Substitutions in an antibody against a ThiS family protein

Target, a ThiS family protein from Eubacteriales: MSKIFYYGALREITGRKEEVFDIHDVKGCLASIRVKYGRLAYKEARRSLITLNGISIVSLDNYRTKVKPEDEVRFLTVCGGG

Starting antibody Fv, numbered sequentially along each chain: VH: QVQLQESGPGLVKPSETLSLTCTVSGGSISSGHLFWGWIRQPPGKGLEWIGSIFFTRFPFYNPSLKSRVTISVDTSKNQFSLKMNSMTAADTAVYYCARDIGYKDSNGRFMLLFAFGYWGQGTLVTVSS VL: QSALTQPPSVSGAPGQRVAISCTGSSASIGSKNYVHWYQQLPRTAPKLLIYGNSNRPSGVPDRFSGSQSGTSASLVITGLQPEDEADYFCQSLDDIFIEVVFGTGTKVTVL

Predicted complex (target, then binder):
């Protein structure tokens, strides 16, 4: 099970700081968020700066980036629409 | 070696907009997936983070300032800029631009520490009639 | 809005040890966010002194050390030198809205 951390607007939408999902890649993480919290959460998650263990997924395989058990995925949601 | 230099007016009238530019040399603003920030310091006081932009496209702002702050990037000029609306005397400060330390793990991948390793010399902005 | 708390000043004689505390919250230092330290000499820009709680950038003497525990961090200067007289700021992240937060600052005086 991998830890997922929510920041900014995504923390408010999900009502959580963190949770645990059984996921194998970032795309699977996004799908789990959509299923559990709906389209708004999914949209905010896709707009976020996403890191795996502190490394931006842009520097990895983006949404195909593999996620192992005990990995930490962070959704650093940008300061959007005021 | 990366160097940063602030430029812009030293005097701004109350209610007007401050516009500052940070010119980057010795490195590309669009490479390295780096965090670029603006920090200010009122005379004799502490440091206050204004905002930062990651990899030219993910802006983050100090919540107390976000309603009047915009950070933008011009990759063709290798610059990033600060606009701050509705200036008051309380906004009188030295303004610094800064870059993320650029820490790489053993595989050469940038790890975000949110630490500012490179700073401009600072520019004093006075808000006065 | 939640600046990290530092003592306003500390002092020591040359060769002595001084320590500077940096106290945050459960949303900042207590959320396992890294703590960084900056040295600011008079009329100069801040200089990164310690990053990632305890790492020294190249060129920083090993008499400077950092640590973190719970909601607090500490900067220790051993073998205090006259050139260490400066302002010192800690810095971390506050998780609530991805806010970079600085400490209130500590003036180190060498007696």
């Amino acid at each position: 099970m991998s830890k997922i951390f929510y920041y900014g607007a995504l923390r408010e939408i999900t009502g959580r700081k963190e949770e645990v999902f059984d996921i194998h890649d970032v795309k699977g993480c996004l799908a789990s968020i959509r299923v559990k919290y709906g389209r708004l959460a999914y949209k905010e998650a896709r707009r976020s700066l996403i890191t795996l263990n502190g490394i931006s997924i842009v520097s990895l395989d983006n949404y195909r980036t593999k996620v192992k058990p005990e990995d930490e995925v962070r959704f650093l949601t940008v300061c959007g629409g005021g | 070696q990366v160097q940063l230099q602030e430029s812009g007016p030293g005097l701004v009238k109350p209610s007007e907009t401050l516009s500052l530019t940070c010119t980057v040399s010795g490195g590309s603003i669009s490479s390295g997936h780096l965090f670029w920030g603006w920090i200010r310091q009122p005379p004799g006081k502490g440091l206050e983070w204004i905002g930062s932009i990651f990899f030219t496209r993910f802006p983050f702002y100090n919540p107390s300032l976000k309603s009047r702050v915009t950070i933008s990037v011009d990759t063709s000029k290798n610059q990033f800029s600060l606009k701050m609306n509705s200036m008051t005397a309380a906004d009188t400060a030295v303004y610094y631009c800064a870059r993320d330390i650029g820490y790489k793990d053993s595989n050469g991948r940038f790890m975000l520490l949110f630490a500012f390793g490179y700073w401009g010399q600072g520019t004093l902005v006075t808000v006065s009639s | 809005q939640s600046a990290l708390t530092q003592p306003p000043s500390v002092s020591g004689a040359p060769g002595q040890r001084v320590a500077i505390s940096c106290t945050g919250s459960s949303a900042s230092i207590g959320s396992k966010n890294y703590v960084h330290w900056y040295q600011q000499l008079p009329r100069t820009a801040p200089k990164l002194l310690i990053y990632g709680n305890s790492n020294r950038p190249s060129g920083v003497p090993d008499r400077f050390s950092g640590s973190q525990s719970g909601t607090s961090a500490s900067l220790v200067i051993t073998g205090l030198q006259p050139e260490d007289e400066a302002d010192y700021f800690c810095q971390s992240l506050d998780d609530i809205f991805i806010e970079v937060v600085f400490g209130t600052g500590t003036k180190v005086t060498v007696l």

All structures and changes in binding described here are computed predictions, not measurements.

Design 1. What does heavy Arg109Pro, in CDR-H3, do to the starting antibody? Prediction: affinity falls. Arg109 lies against target Ile55, whereas the proline design cannot be placed reliably on the target. Proline probably offers too little reach and may also distort the loop. The starting antibody remains the running best.

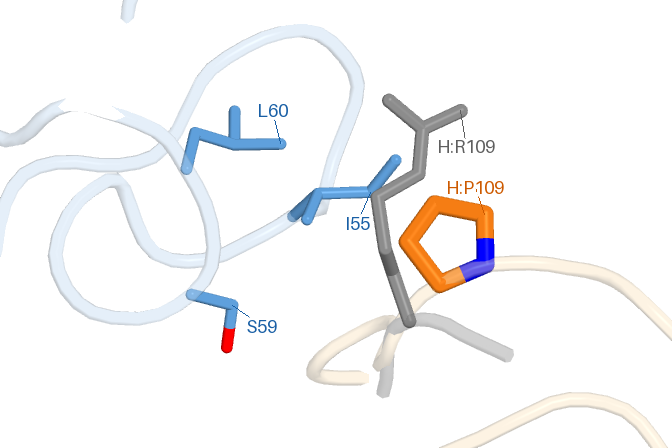
Heavy Arg109Pro near target Ile55, Ser59 and Leu60, with the old side chain gray, the new one orange and target residues blue. Dashes in these pictures mark polar contacts in a single prediction; the text follows the consensus of the predictions, so the two can differ.

Design 2. How does heavy Phe58Lys, in CDR-H2, compare? Prediction: affinity drops sharply. Phe58 covers target Ser48, Leu49 and Val78, and with lysine the binding arrangement becomes uncertain. A flexible, charged side chain is probably a poor replacement for a ring on this largely nonpolar patch. Phe58 stays.

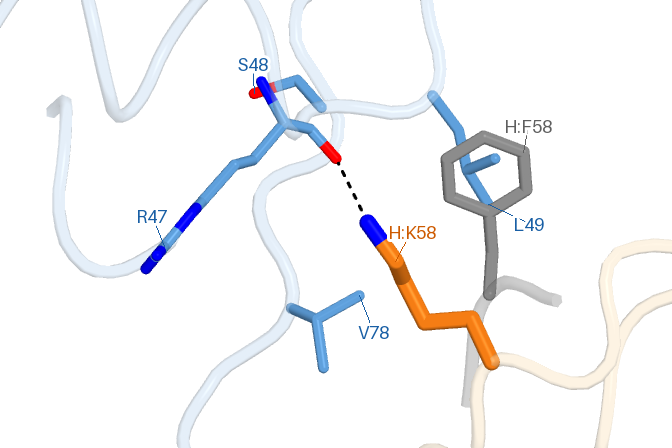
Heavy Phe58Lys beside target Ser48, Leu49 and Val78.

Design 3. What happens when heavy Phe55Tyr and Phe58Ile are combined in CDR-H2? Prediction: there is a large fall in affinity. The original rings touch target Val58 and the Ser48, Leu49 and Val78 patch, respectively; the new complex is too uncertain to interpret. Isoleucine may cover that patch less well, but the two effects cannot be separated. Neither substitution is kept.

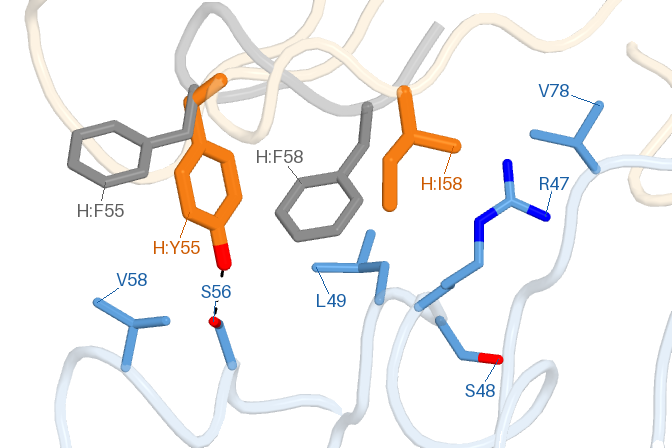
Heavy Phe55Tyr and Phe58Ile near target Ser48, Leu49, Val58 and Val78.

Design 4. What is the effect of heavy Phe110Lys in CDR-H3? Prediction: affinity falls steeply. Phe110 only grazes target Gly54 and Ile55, yet its replacement leaves no dependable model of the complex. Such slight contact does not explain the loss, though the ring may support the loop's shape. Phe110 is retained.

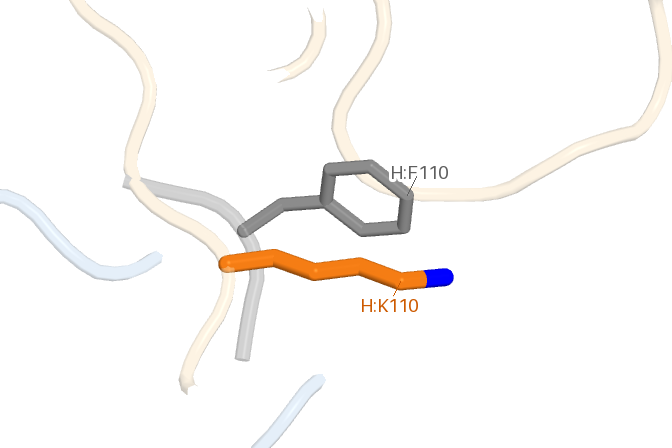
Heavy Phe110Lys laid onto the earlier design's pose, with no target residue close enough to draw.

Design 5. How does heavy Phe55Gly, in CDR-H2, fare? Prediction: affinity rises. Phe55 rests on target Val58, while glycine makes no lasting contact, so the contacts do not account for the gain. Glycine may let the loop turn more comfortably, or removing the ring may relieve crowding. This design becomes the running best.

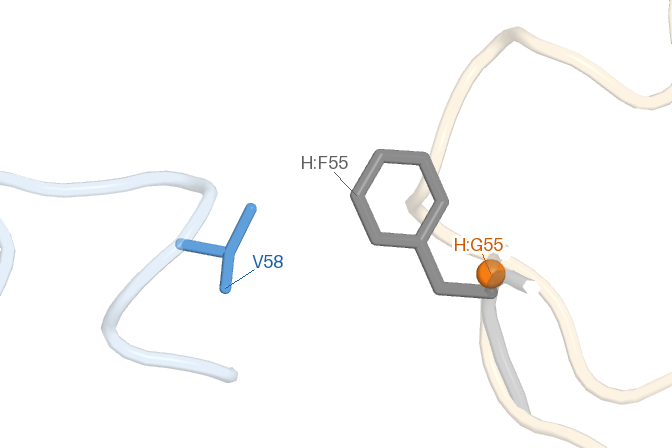
Heavy Phe55Gly next to target Val58.

Design 6. What follows from adding heavy Arg109His and Met111Leu in CDR-H3? Prediction: affinity rises again. His109 keeps arginine's contact with target Ile55 and also reaches Leu60. Heavy Met111 touches target Ile55 in the running best, whereas Leu111 sits against Gly54. A compact, mostly uncharged ring plausibly suits the two aliphatic target residues, but neither substitution is tested alone. Both are carried forward.

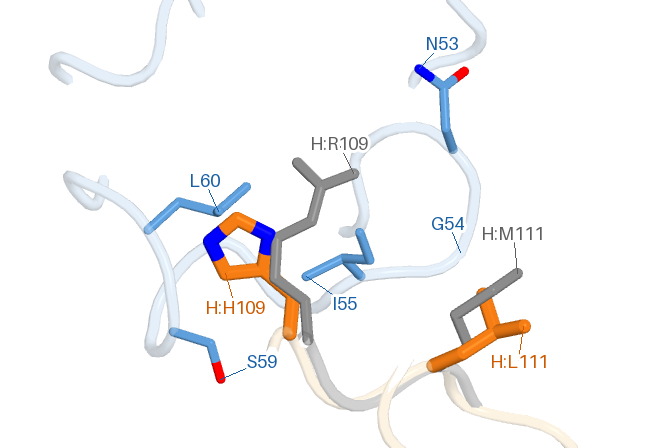
Heavy Arg109His and Met111Leu around target Gly54, Ile55 and Leu60.

Design 7. What does light Gly30Ser, in CDR-L1, do? Prediction: affinity is essentially unchanged. Neither residue holds a steady contact with the target. A salt bridge appears between light Lys32 and target Glu72, but brings no net benefit, perhaps because exposed charges are already well satisfied by water. The running best keeps Gly30.

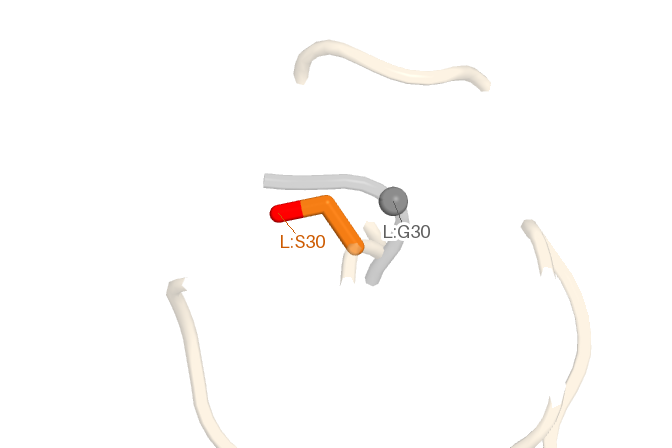
Light Gly30Ser, with no target residue near enough to show.

Design 8. What comes of light Val100Trp in CDR-L3? Prediction: affinity rises substantially. Neither valine nor tryptophan consistently touches the target, but heavy Phe114 now meets target Leu76. The effect therefore seems indirect: the large indole may fill space between the antibody's loops and position CDR-H3 against this nonpolar strand residue. The running best now includes Trp100.

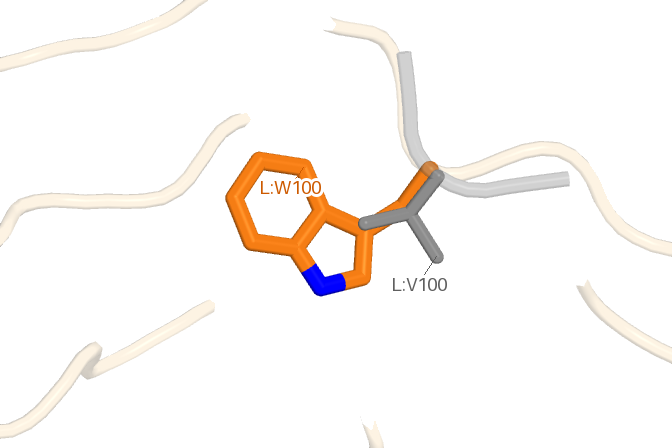
Light Val100Trp, with no target residue within drawing range.

Design 9. How does heavy Leu112Phe, in CDR-H3, perform? Prediction: a steep fall in affinity follows. Leu112 forms a backbone-to-backbone hydrogen bond with target Gly54. Phenylalanine presses against target Thr51 and Gly54, but that bond is gone. The bulkier ring probably pushes the backbones out of alignment, at a cost that extra packing cannot repay. Leu112 stays.

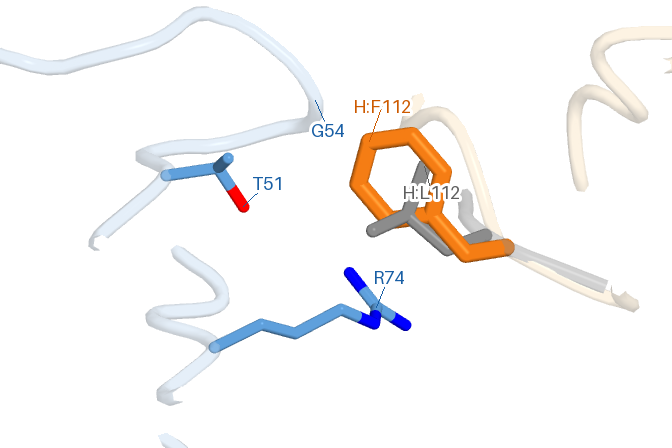
Heavy Leu112Phe near target Thr51, Gly54 and Arg74, with the old binder laid onto the new pose.

Design 10. What happens with heavy Tyr61Phe in CDR-H2? Prediction: affinity holds about level. Tyr61 has no persistent target contact in the running best, while phenylalanine leans on target Cys79. That cysteine lies in the target's glycine-rich tail, whose likely mobility could make a contact there worth little. The substitution is not kept.

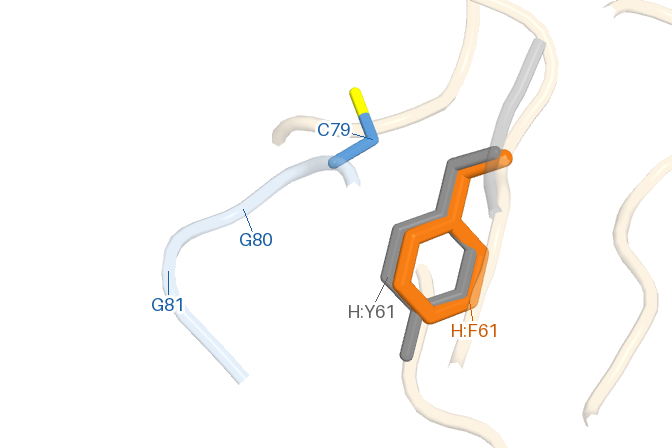
Heavy Tyr61Phe beside target Cys79, Gly80 and Gly81.

Design 11. What is the effect of light Ile98Val in CDR-L3? Prediction: there is no appreciable change in affinity. Both side chains nestle against target Tyr7 and Leu76. Valine is one carbon smaller but still branched and nonpolar, which appears sufficient here. The running best retains Ile98.

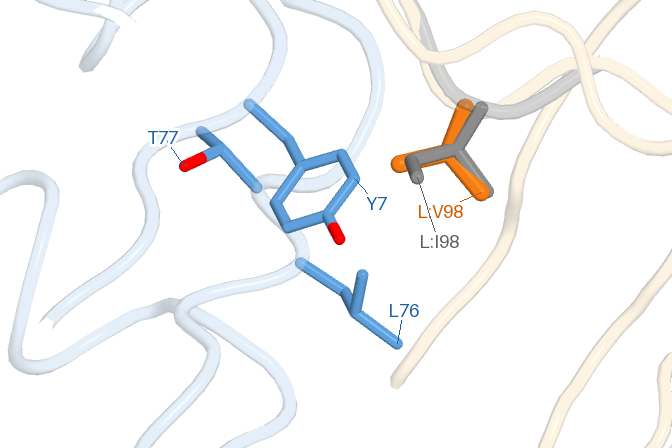
Light Ile98Val against target Tyr7, Leu76 and Thr77.

Design 12. How does heavy Phe60Arg, in CDR-H2, compare? Prediction: affinity falls a long way. Phe60 spans target Leu49, Leu76 and Val78. Arginine keeps only the Val78 packing and hydrogen-bonds to the Leu76 backbone. Elsewhere, heavy Lys66 gains a hydrogen bond to the target Cys79 backbone, while light Asp95 loses its backbone hydrogen bond with target Arg11. The new polar contacts apparently cannot replace a ring covering a hydrophobic cluster, and Phe60 remains.

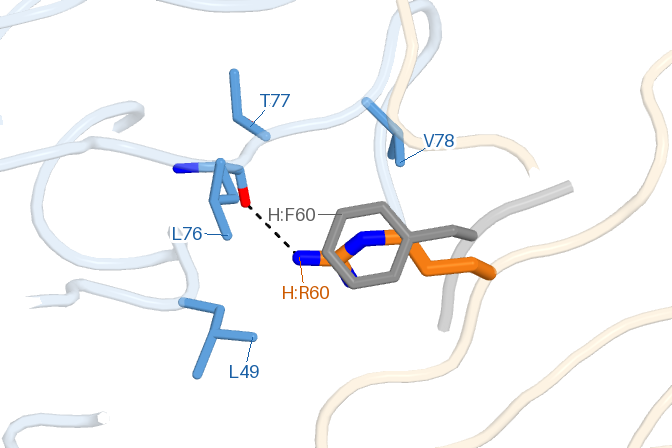
Heavy Phe60Arg among target Leu49, Leu76 and Val78.

Design 13. What results from pairing heavy Leu112Arg with light Ile98Phe, one in each third CDR? Prediction: affinity drops markedly. The original residues supply the backbone bond to target Gly54 and the packing on target Tyr7 and Leu76, respectively. With both replaced, no trustworthy pose emerges. Either larger side chain could crowd its site, and this design cannot tell which matters. Both are discarded.

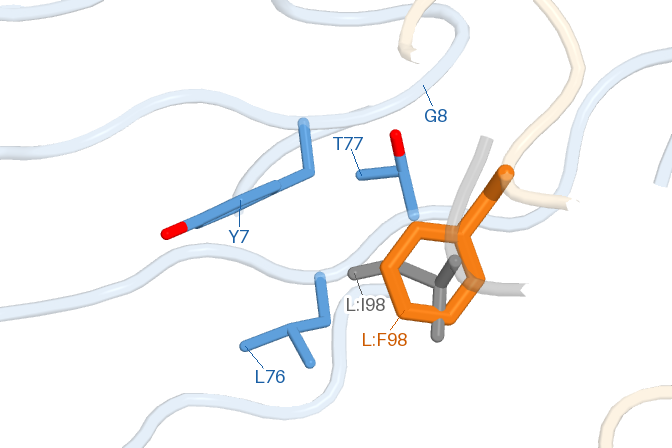
Light Ile98Phe near target Tyr7, Gly8 and Leu76.

Design 14. What does heavy Tyr61Ser, in CDR-H2, do? Prediction: affinity stays about the same. Where tyrosine has no stable contact, serine hydrogen-bonds to the backbone of target Cys79 through both its own backbone and its side chain. Together with design 10, this suggests that neither polar nor nonpolar contact with Cys79 adds much from this position. Tyr61 is left in place.

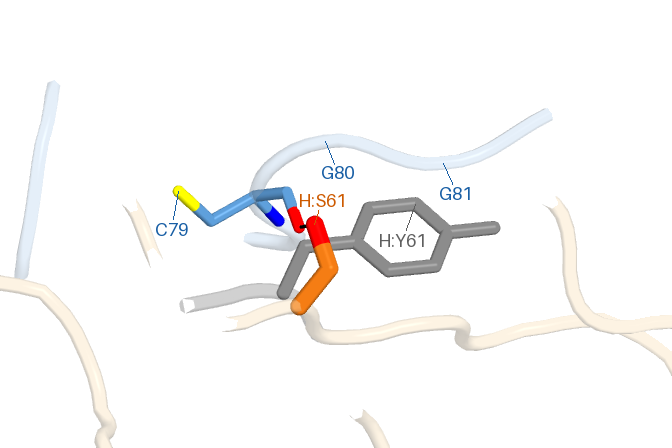
Heavy Tyr61Ser alongside target Cys79, Gly80 and Gly81.

Design 15. How does light Ile98Asn, in CDR-L3, fare? Prediction: affinity falls. Asparagine trades the packing on target Tyr7 and Leu76 for a hydrogen bond to the Thr77 backbone. Its neighbours also let go: light Asp95 loses its hydrogen bond with target Arg11, light Ile96 its backbone bond with target Gly8, and light Phe97 its packing on Gly8. Since valine is tolerated, a nonpolar side chain here probably anchors the whole loop. Ile98 is retained.

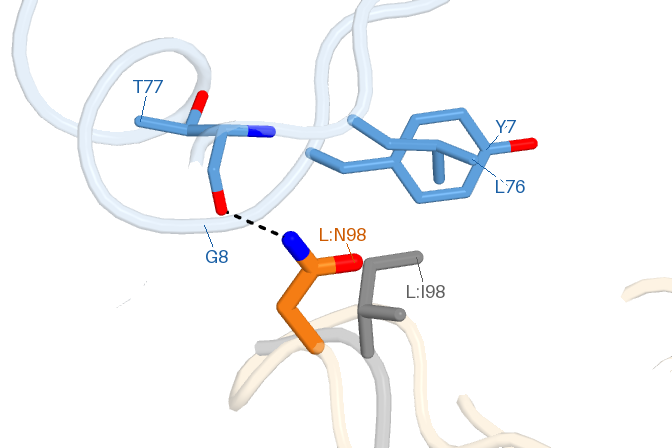
Light Ile98Asn near target Tyr7, Gly8, Leu76 and Thr77.

Design 16. What happens with heavy Phe54Pro in CDR-H2? Prediction: the fall in affinity is large. Phe54 lies on target Leu49 and Ser56, while proline makes no sustained contact. Heavy Phe58 also leaves target Ser48, Leu49 and Val78. New hydrogen bonds from heavy Arg57 and Lys66 to the backbones of target Ser48 and Cys79, respectively, do not compensate. Proline probably reshapes the loop as well as removing a ring, and it is not kept.

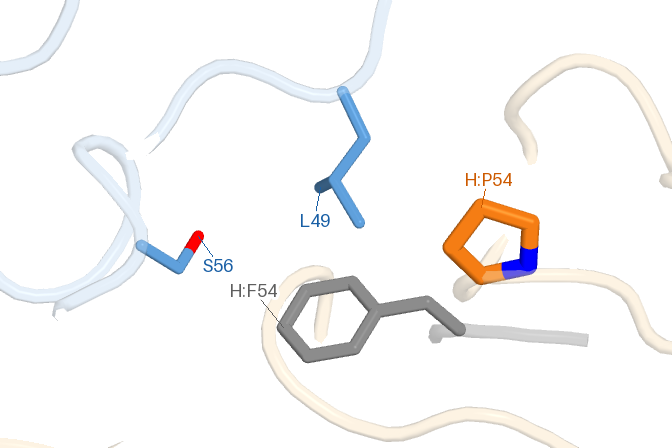
Heavy Phe54Pro beside target Leu49 and Ser56.

The overall best is design 8, which carries heavy Phe55Gly, Arg109His and Met111Leu together with light Val100Trp. Its predicted affinity is far above that of the starting antibody, and its interface is modelled with confidence.

Final antibody: VH: QVQLQESGPGLVKPSETLSLTCTVSGGSISSGHLFWGWIRQPPGKGLEWIGSIFGTRFPFYNPSLKSRVTISVDTSKNQFSLKMNSMTAADTAVYYCARDIGYKDSNGHFLLLFAFGYWGQGTLVTVSS VL: QSALTQPPSVSGAPGQRVAISCTGSSASIGSKNYVHWYQQLPRTAPKLLIYGNSNRPSGVPDRFSGSQSGTSASLVITGLQPEDEADYFCQSLDDIFIEWVFGTGTKVTVL

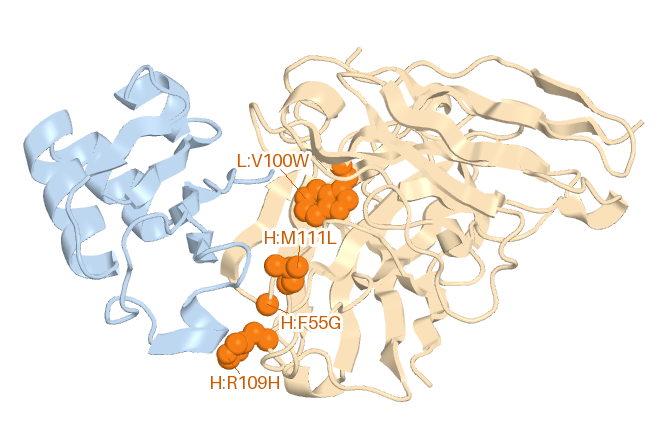
The whole final complex, with the target pale blue, the antibody pale orange and side chains that differ from the start as orange spheres.

For this target, the predictions favor aromatic cover over Leu49, Leu76 and Val78, supplied by heavy Phe54, Phe58 and Phe60 and joined by heavy Phe35 and Phe114. They favor a branched nonpolar residue, isoleucine or valine, at light 98 against target Tyr7 and Leu76. Heavy 112 does best as leucine, with its backbone bonded to target Gly54, and the His109 and Leu111 pair suits the neighbouring surface. Shape away from direct contact also seems to matter: glycine is favored at heavy 55, phenylalanine at heavy 110 and tryptophan at light 100.

The predictions argue against charged or polar replacements on the hydrophobic patches, proline at heavy 54 or 109, and added bulk at heavy 112. New contacts with target Cys79 or Glu72 offer little expected gain, and should not come at the expense of the nonpolar packing.